Student: The target is the HTH-type transcriptional regulator PuuR: MTIAERIIYLRREKGYSTNKLAQLAEIGQATLREIEIGKKSPNITTLEKICKALEISLADFFTLESDTITINHNNDEMDDLPEHIKQEIDLIKEFVLFKHGIKKPGIDK

The starting nanobody, numbered sequentially along its chain, is: QLQLVESGGGLVQAGGSMRLSCAASRNIIDDIMGWHRQAPGKQRELVAKIYDGATLYADSVKGRFTISRDNTKNTVYLQMNSLKVEDTAVYYCAARDIFRFASYWGQGTQVTVSS

Here is the predicted structure of the unmutated complex.
């Protein structure tokens, strides 16, 4: 998933239009549209403005999409995944829980 | 589940024009829609894409090709003008469903530009 696709994904999760995110991030609507189609790469300052408008940290922006897929596991498409991918998803879930101070599964192994 | 069907390909003389169409089996308003092409012995390459009114073109086709979409018909178009022999390829319609992390492809349509 590209940076542009991450921005689109996170924006849509918040229910924001491209114009709404551009307004909240204090960047031009045309600039954000060019970023979302991959015509322009955001510099770090622009990406920080976007993340602030999305109410996430810059570090959270680069969190693997697998965390989001795991959290939103209401779709049976996960059942078709290779076993090593399912195991990687489980490890990412454990990391997310640990990052937020939630209990560690399997601590006594 | 998204099916894409390309049409409008064929044989055209260099300097001519051709319009490709891509019919989608569902609403595509939220998808990144695009055209790719693959010439014999080459890797498939992006030609154009469109999302929410923004467009991106490969340098080799800028000013000659135009991507557009009609969301009421669930259809994407590629208008190709000033065609060159090097534009000869199989052209594929593509959709990227960001929310499902899925990409969908048509079966392709042949475009042959003769000198």
């Amino acid at each position: 998933m590209t940076i542009a696709e991450r921005i689109i994904y996170l924006r849509r999760e918040k229910g924001y239009s491209t114009n709404k995110l551009a307004q909240l991030a204090e960047i031009g609507q045309a600039t954000l549209r060019e970023i979302e189609i991959g015509k322009k790469s955001p510099n770090i300052t622009t990406l920080e403005k976007i993340c602030k408008a999305l109410e996430i940290s810059l570090a959270d922006f680069f969190t693997l999409e697998s965390d989001t897929i795991t959290i939103n596991h209401n779709n049976d498409e996960m059942d078709d995944l290779p076993e090593h991918i399912k195991q990687e998803i489980d490890l990412i879930k454990e990391f997310v829980l640990f990052k937020h101070g939630i209990k560690k599964p399997g601590i006594d192994k | 589940q998204l099916q894409l069907v390309e049409s409008g390909g064929g044989l055209v003389q260099a300097g001519g024009s051709m319009r490709l169409s891509c019919a989608a089996s569902r609403n595509i308003i939220d998808d990144i829609m695009g055209w790719h092409r693959q010439a014999p012995g080459k890797q498939r390459e992006l030609v154009a894409k469109i999302y929410d009114g923004a467009t991106l073109y490969a340098d080799s086709v800028k000013g000659r090709f135009t991507i557009s979409r009609d969301n009421t018909k669930n259809t994407v178009y590629l208008q190709m003008n000033s065609l060159k022999v090097e534009d000869t390829a199989v052209y594929y319609c593509a959709a990227r469903d960001i929310f499902r992390f899925a990409s969908y492809w048509g079966q392709g349509t042949q475009v042959t530009v003769s000198s």

All structures and outcomes here are computed predictions, not laboratory measurements.

What does R96L do in the binder's CDR3?

Tutor: The modelled interaction gets much weaker. R96 forms a salt bridge with target E5, and with leucine there is no reliable binding pose. Losing the charge pair is the likely cause. The starting sequence remains our working design.

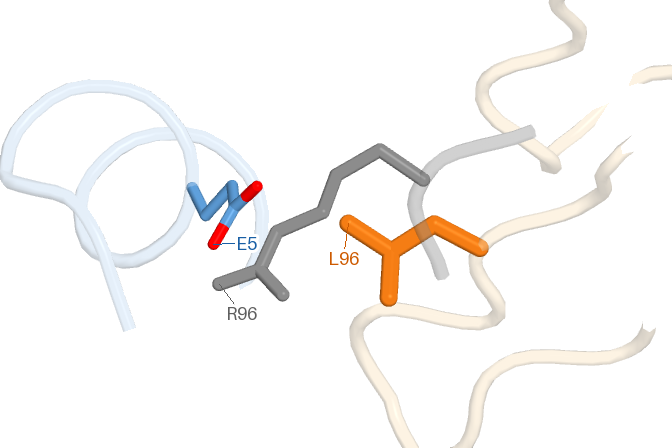
R96L is shown near target E5, with the old side chain gray, the new one orange and the target residue blue. Here and below, any dashes link polar atoms that lie close in one sampled model; a bond that most other predictions lack is treated as absent in the text.

Student: What about I98V, in the same loop?

Tutor: It outperforms the start by a wide margin in silico and becomes the working design. Both side chains rest against target E5, I8 and Y9, but the pose shifts, bringing binder Y51 and L56 onto target I37. Valine is one carbon smaller, which may let the binder settle more snugly.

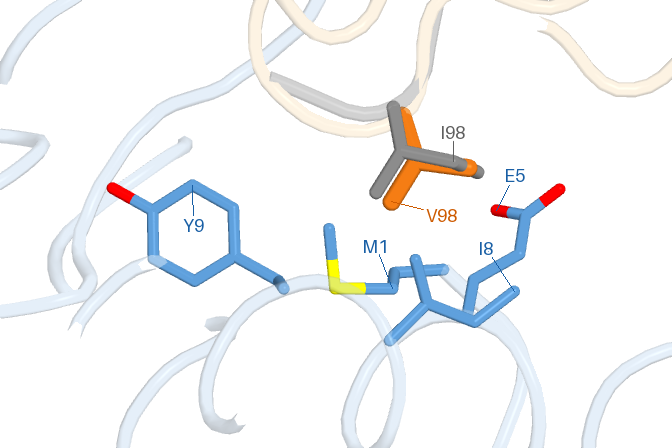
I98V is shown among target M1, E5, I8 and Y9, with the old binder laid onto the new pose.

Student: How does D30E/F99Y/F101R fare?

Tutor: The modelled interaction gets stronger, and all three carry forward. In CDR1, E30 keeps the salt bridge to target R12. Y99 adds target E13 to its contacts with Y9 and R12, while R101 keeps target M1 but gives up Y9 and P105. The pose shifts, and binder L56 leaves target I37. No single replacement can take the credit.

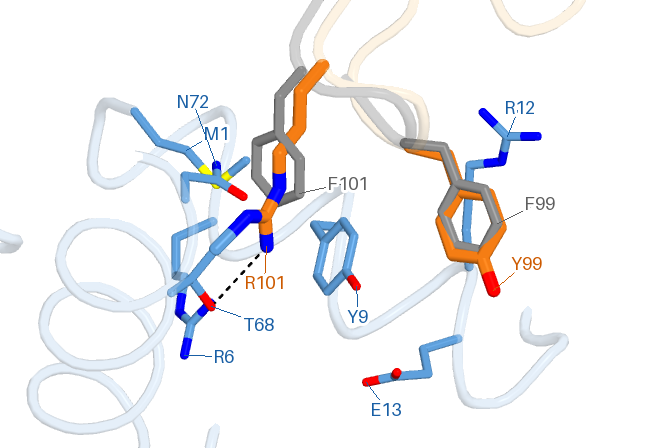
F99Y and F101R appear with target residues including M1, Y9, R12 and E13.

Student: And Y51W/R101K?

Tutor: This pair badly underperforms the working design in silico and is dropped. In CDR2, Y51 lies against target I8, E36 and I37 and hydrogen-bonds to R11, while binder R101 touches target M1. The variant cannot be placed with confidence. Tryptophan is bulkier and lacks tyrosine's hydroxyl, so it may fit poorly, though the lysine could also contribute.

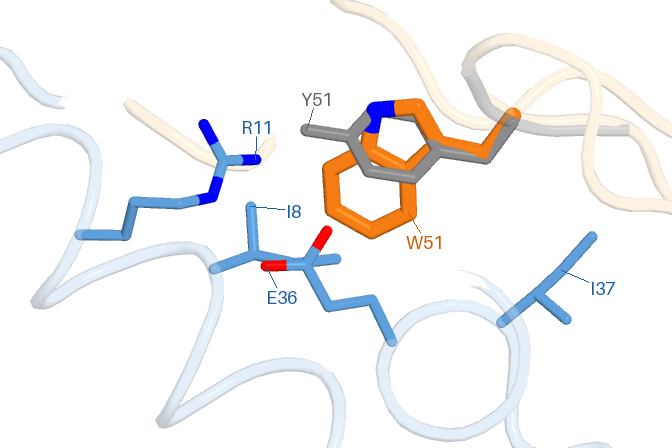
Y51W is overlaid on the earlier pose beside target I8, R11, E36 and I37.

Student: What happens with E30D alone?

Tutor: The modelled interaction is essentially unchanged, so E30 stays. Both acids lie against target R12 and form the salt bridge, suggesting that charge matters more than length here.

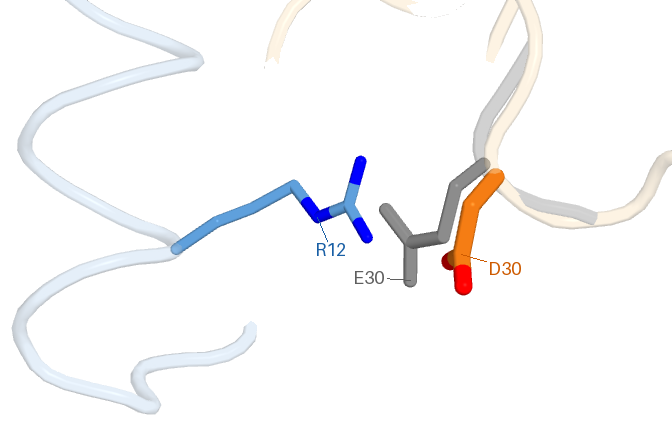
E30D is shown next to target R12.

Student: What comes of I32V/R96T/D97S?

Tutor: A far weaker modelled interaction, so none is kept. Binder I32 in CDR1 only grazes target I8, as D97 in CDR3 does target R12, whereas R96 packs and pairs with target E5. No dependable pose emerges for the variant. The lost arginine is the leading suspect, given the first round, but its effect is not isolated.

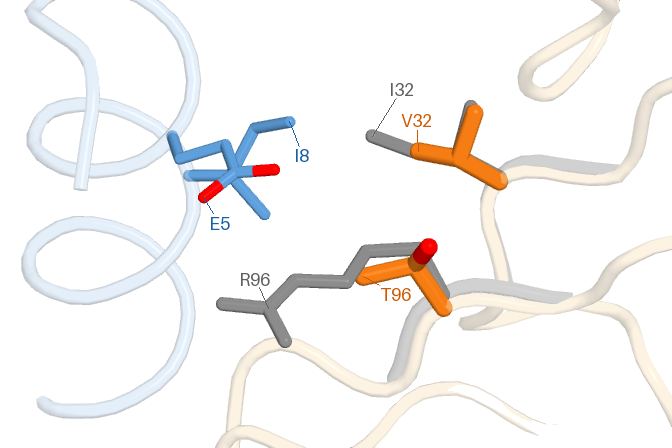
R96T and I32V are overlaid on the earlier pose near target E5 and I8.

Student: How about V98K?

Tutor: It underperforms heavily in silico, and valine stays. V98 nestles against target E5, I8 and Y9, while the lysine variant has no trustworthy pose. Despite the nearby acid, a long, charged chain probably suits this close, partly hydrophobic spot poorly.

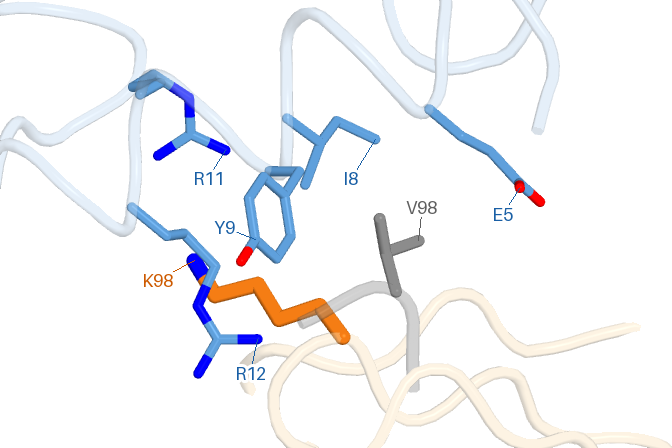
V98K is overlaid on the earlier pose among target E5, I8, Y9, R11 and R12.

Student: What does A54G/R96G/R101F do?

Tutor: The modelled interaction weakens sharply, so the working design stands. In CDR2, A54 contacts target R33 and I37, while binder R96 pairs with target E5 and R101 meets target M1. The glycines remove two of those side chains and may loosen their loops. Without a credible pose, each replacement's share is unclear.

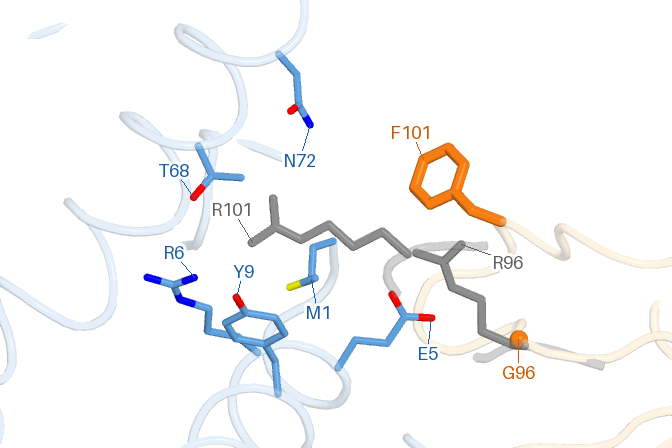
R96G and R101F are overlaid on the earlier pose near target residues including M1, E5 and Y9.

Student: And Y51W/R96Y?

Tutor: In silico it underperforms by a long way and is set aside. It removes both the hydroxyl that can bond to target R11 and the positive charge facing target E5, and the binder finds no convincing placement. Either loss could be responsible.

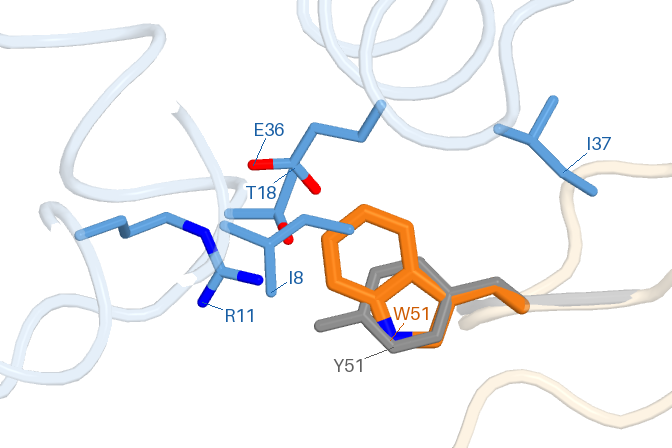
Y51W is overlaid on the earlier pose with target I8, R11, T18, E36 and I37.

Student: How does E30D/T55I/Y99F compare?

Tutor: Its modelled interaction is much weaker, and nothing carries forward. D30 still pairs with target R12, and F99 meets target Y9, R12 and E13 as tyrosine does. In CDR2, either residue at 55 only brushes target I37 and K39. Binder Y51 loses target I37, but the contacts do not readily explain so large a drop.

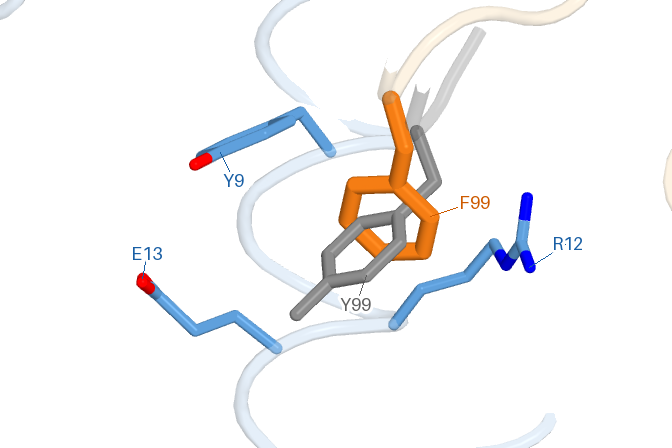
Y99F is shown against target Y9, R12 and E13.

Student: What about E30D/V98I/R101F?

Tutor: It greatly underperforms the working design in silico and is discarded. D30 adds a backbone hydrogen bond to target R12, I98 keeps valine's partners, and F101 reaches target Y9 as well as M1. Yet binder Y51 loses target I37. Local gains may come at the expense of fit elsewhere.

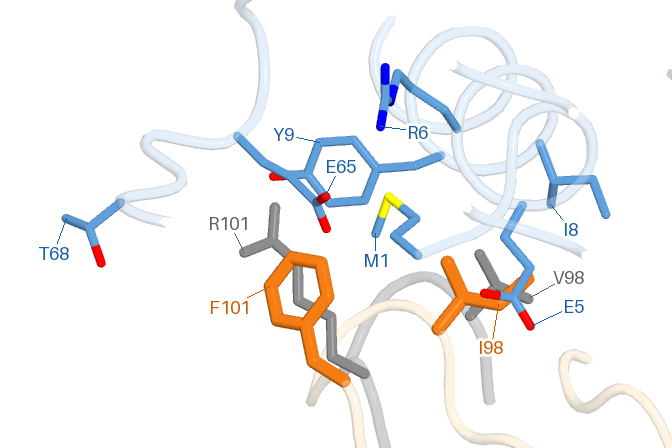
V98I and R101F appear with target residues including M1, E5, I8 and Y9.

Student: What is the effect of I32R?

Tutor: The modelled interaction gets far weaker, so I32 stays. Where isoleucine skims target I8, arginine forms a salt bridge to target E5 and a hydrogen bond to the backbone of target I37. Binder D52 gains packing against target R33, but R96 loses its packing against target E5. The two arginines may compete for one acid.

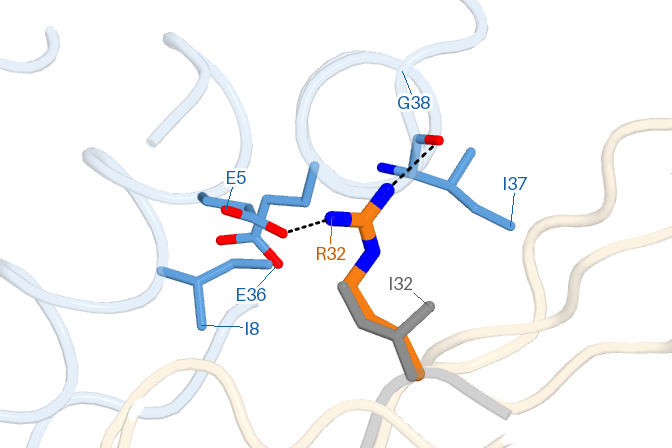
I32R is shown among target E5, I8, E36, I37 and G38.

Student: And V98I by itself?

Tutor: It underperforms in silico, and valine is retained. Position 98 still touches target E5, I8 and Y9, and binder E30 gains a backbone hydrogen bond to target R12, but Y51 slips off target I37. This mirrors the second round, supporting the idea that size at 98 affects how CDR2 sits.

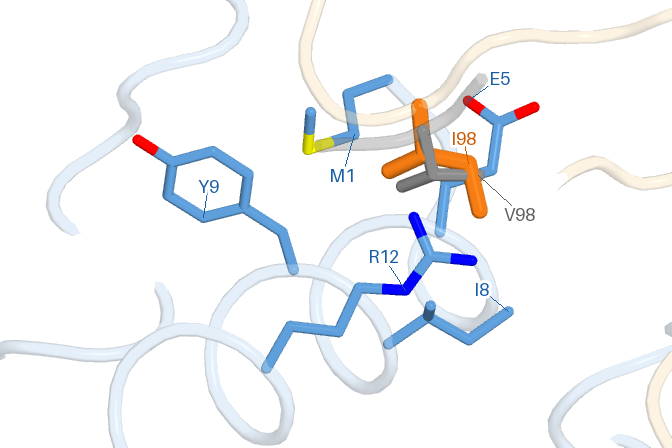
V98I is shown with target M1, E5, I8, Y9 and R12.

Student: What comes of Y99M/R101M?

Tutor: The modelled interaction gets stronger, making this the working design. M99 keeps target Y9 and R12 but lets go of E13, while M101 keeps target M1 and adds E65. Flexible, nonpolar methionines may mould well to this surface, although their contributions cannot be separated.

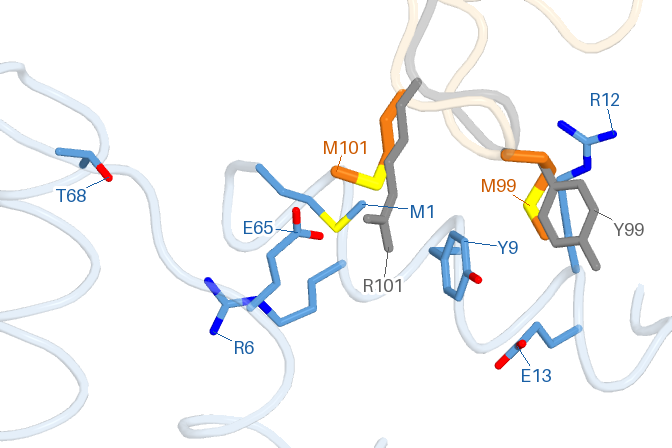
Y99M and R101M appear with target residues including M1, Y9, R12, E13 and E65.

Student: How does E30Y fare?

Tutor: It underperforms severely in silico, so glutamate stays. E30 forms a salt bridge with target R12, which neutral tyrosine cannot, and the variant's pose is uncertain. Since aspartate does about as well as glutamate, negative charge seems to be the requirement.

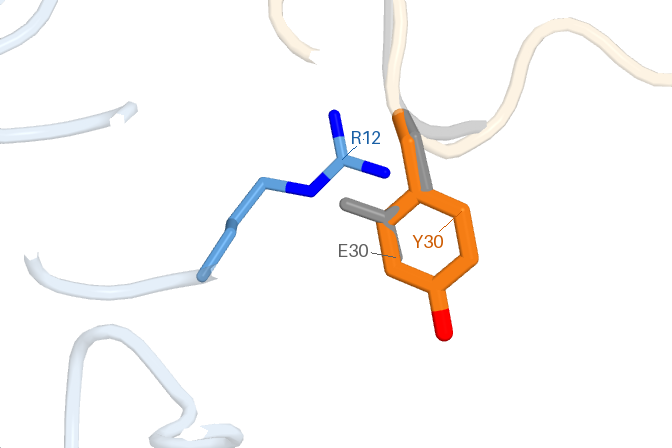
E30Y is overlaid on the earlier pose beside target R12.

Student: What about D52W, in CDR2?

Tutor: The modelled interaction becomes much weaker, and D52 is kept. Although close to the like-charged target E36, aspartate hydrogen-bonds to target T18 and holds target R33 through a salt bridge and a backbone hydrogen bond. Tryptophan gives no reliable pose, plausibly because a large neutral ring cannot sustain that polar network.

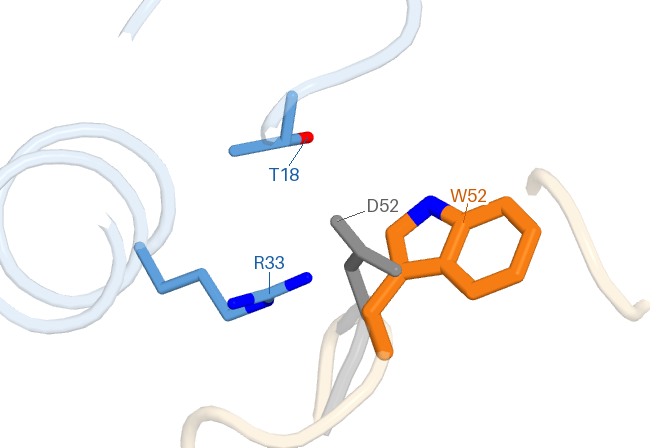
D52W is overlaid on the earlier pose near target T18 and R33.

Student: And Y51K/M101K?

Tutor: This pair underperforms by a wide margin in silico and is not adopted. The variant cannot be positioned reliably. Lysine at 51 removes the ring lying on target I8, E36 and I37, and could repel target R11. Losing methionine's packing against target M1 and E65 may matter too.

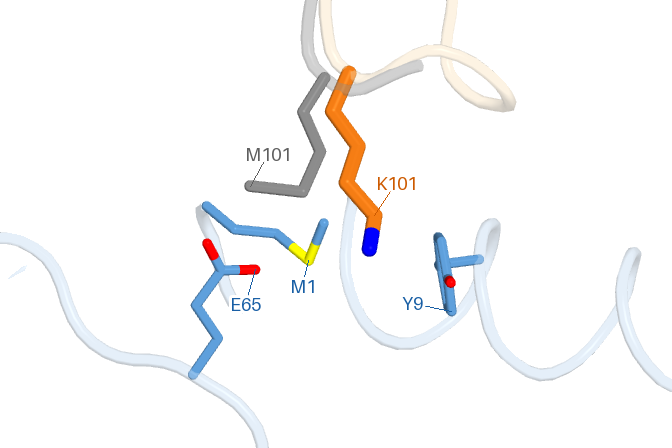
M101K is overlaid on the earlier pose with target M1, Y9 and E65.

Student: What does I32W/Y51F do?

Tutor: The modelled interaction weakens greatly, leaving the working design unchanged. I32 hardly reaches target E5 and I8, whereas W32 presses on target A4, E5, I8 and I37 and hydrogen-bonds to the backbone of E36. F51 keeps target I8 and I37 but loses E36 and the bond to R11. Binder R96 and M101 also lose packing on target E5 and E65, respectively. Crowding, the missing hydroxyl or both could explain it.

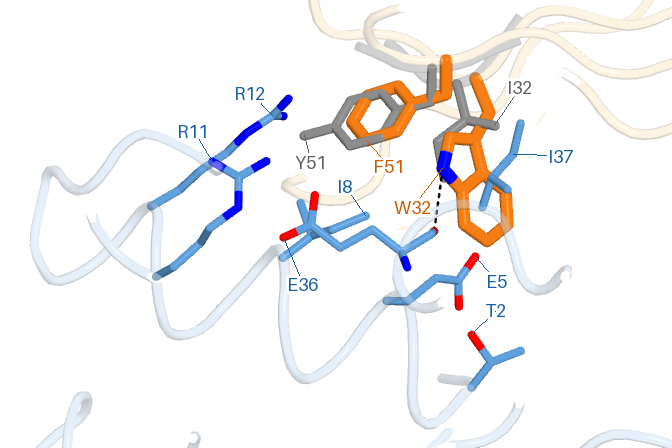
I32W and Y51F appear with target residues including E5, I8, R11, E36 and I37.

Student: Which design ranks best overall?

Tutor: The one carrying D30E/I98V/F99M/F101M relative to the start. It far outperforms the start in silico, with a confidently predicted interface: QLQLVESGGGLVQAGGSMRLSCAASRNIIEDIMGWHRQAPGKQRELVAKIYDGATLYADSVKGRFTISRDNTKNTVYLQMNSLKVEDTAVYYCAARDVMRMASYWGQGTQVTVSS

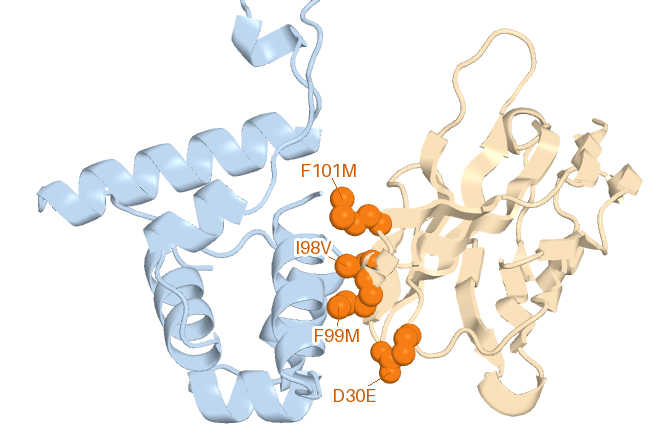
The final complex shows the target in pale blue and the binder in pale orange, with side chains that differ from the start as orange spheres.

Student: So what does this target want from a binder?

Tutor: The predictions favor three charge pairs: an acid at binder position 30 for target R12, D52 for target R33, and R96 for target E5. They also favor tyrosine at 51, offering a ring for target I8 and I37 and a hydroxyl for target R11, though it is only ever replaced alongside other residues. Binder K49, A54 and L56 complete the packing around target I37.

In CDR3, they favor a small hydrophobic valine at 98 over isoleucine or lysine, and methionines together at 99 and 101. They disfavor removing the paired charges, or putting bulky residues at 32, where new contacts appear to disturb existing ones. Against this target, a better predicted fit seems to count for more than extra contacts.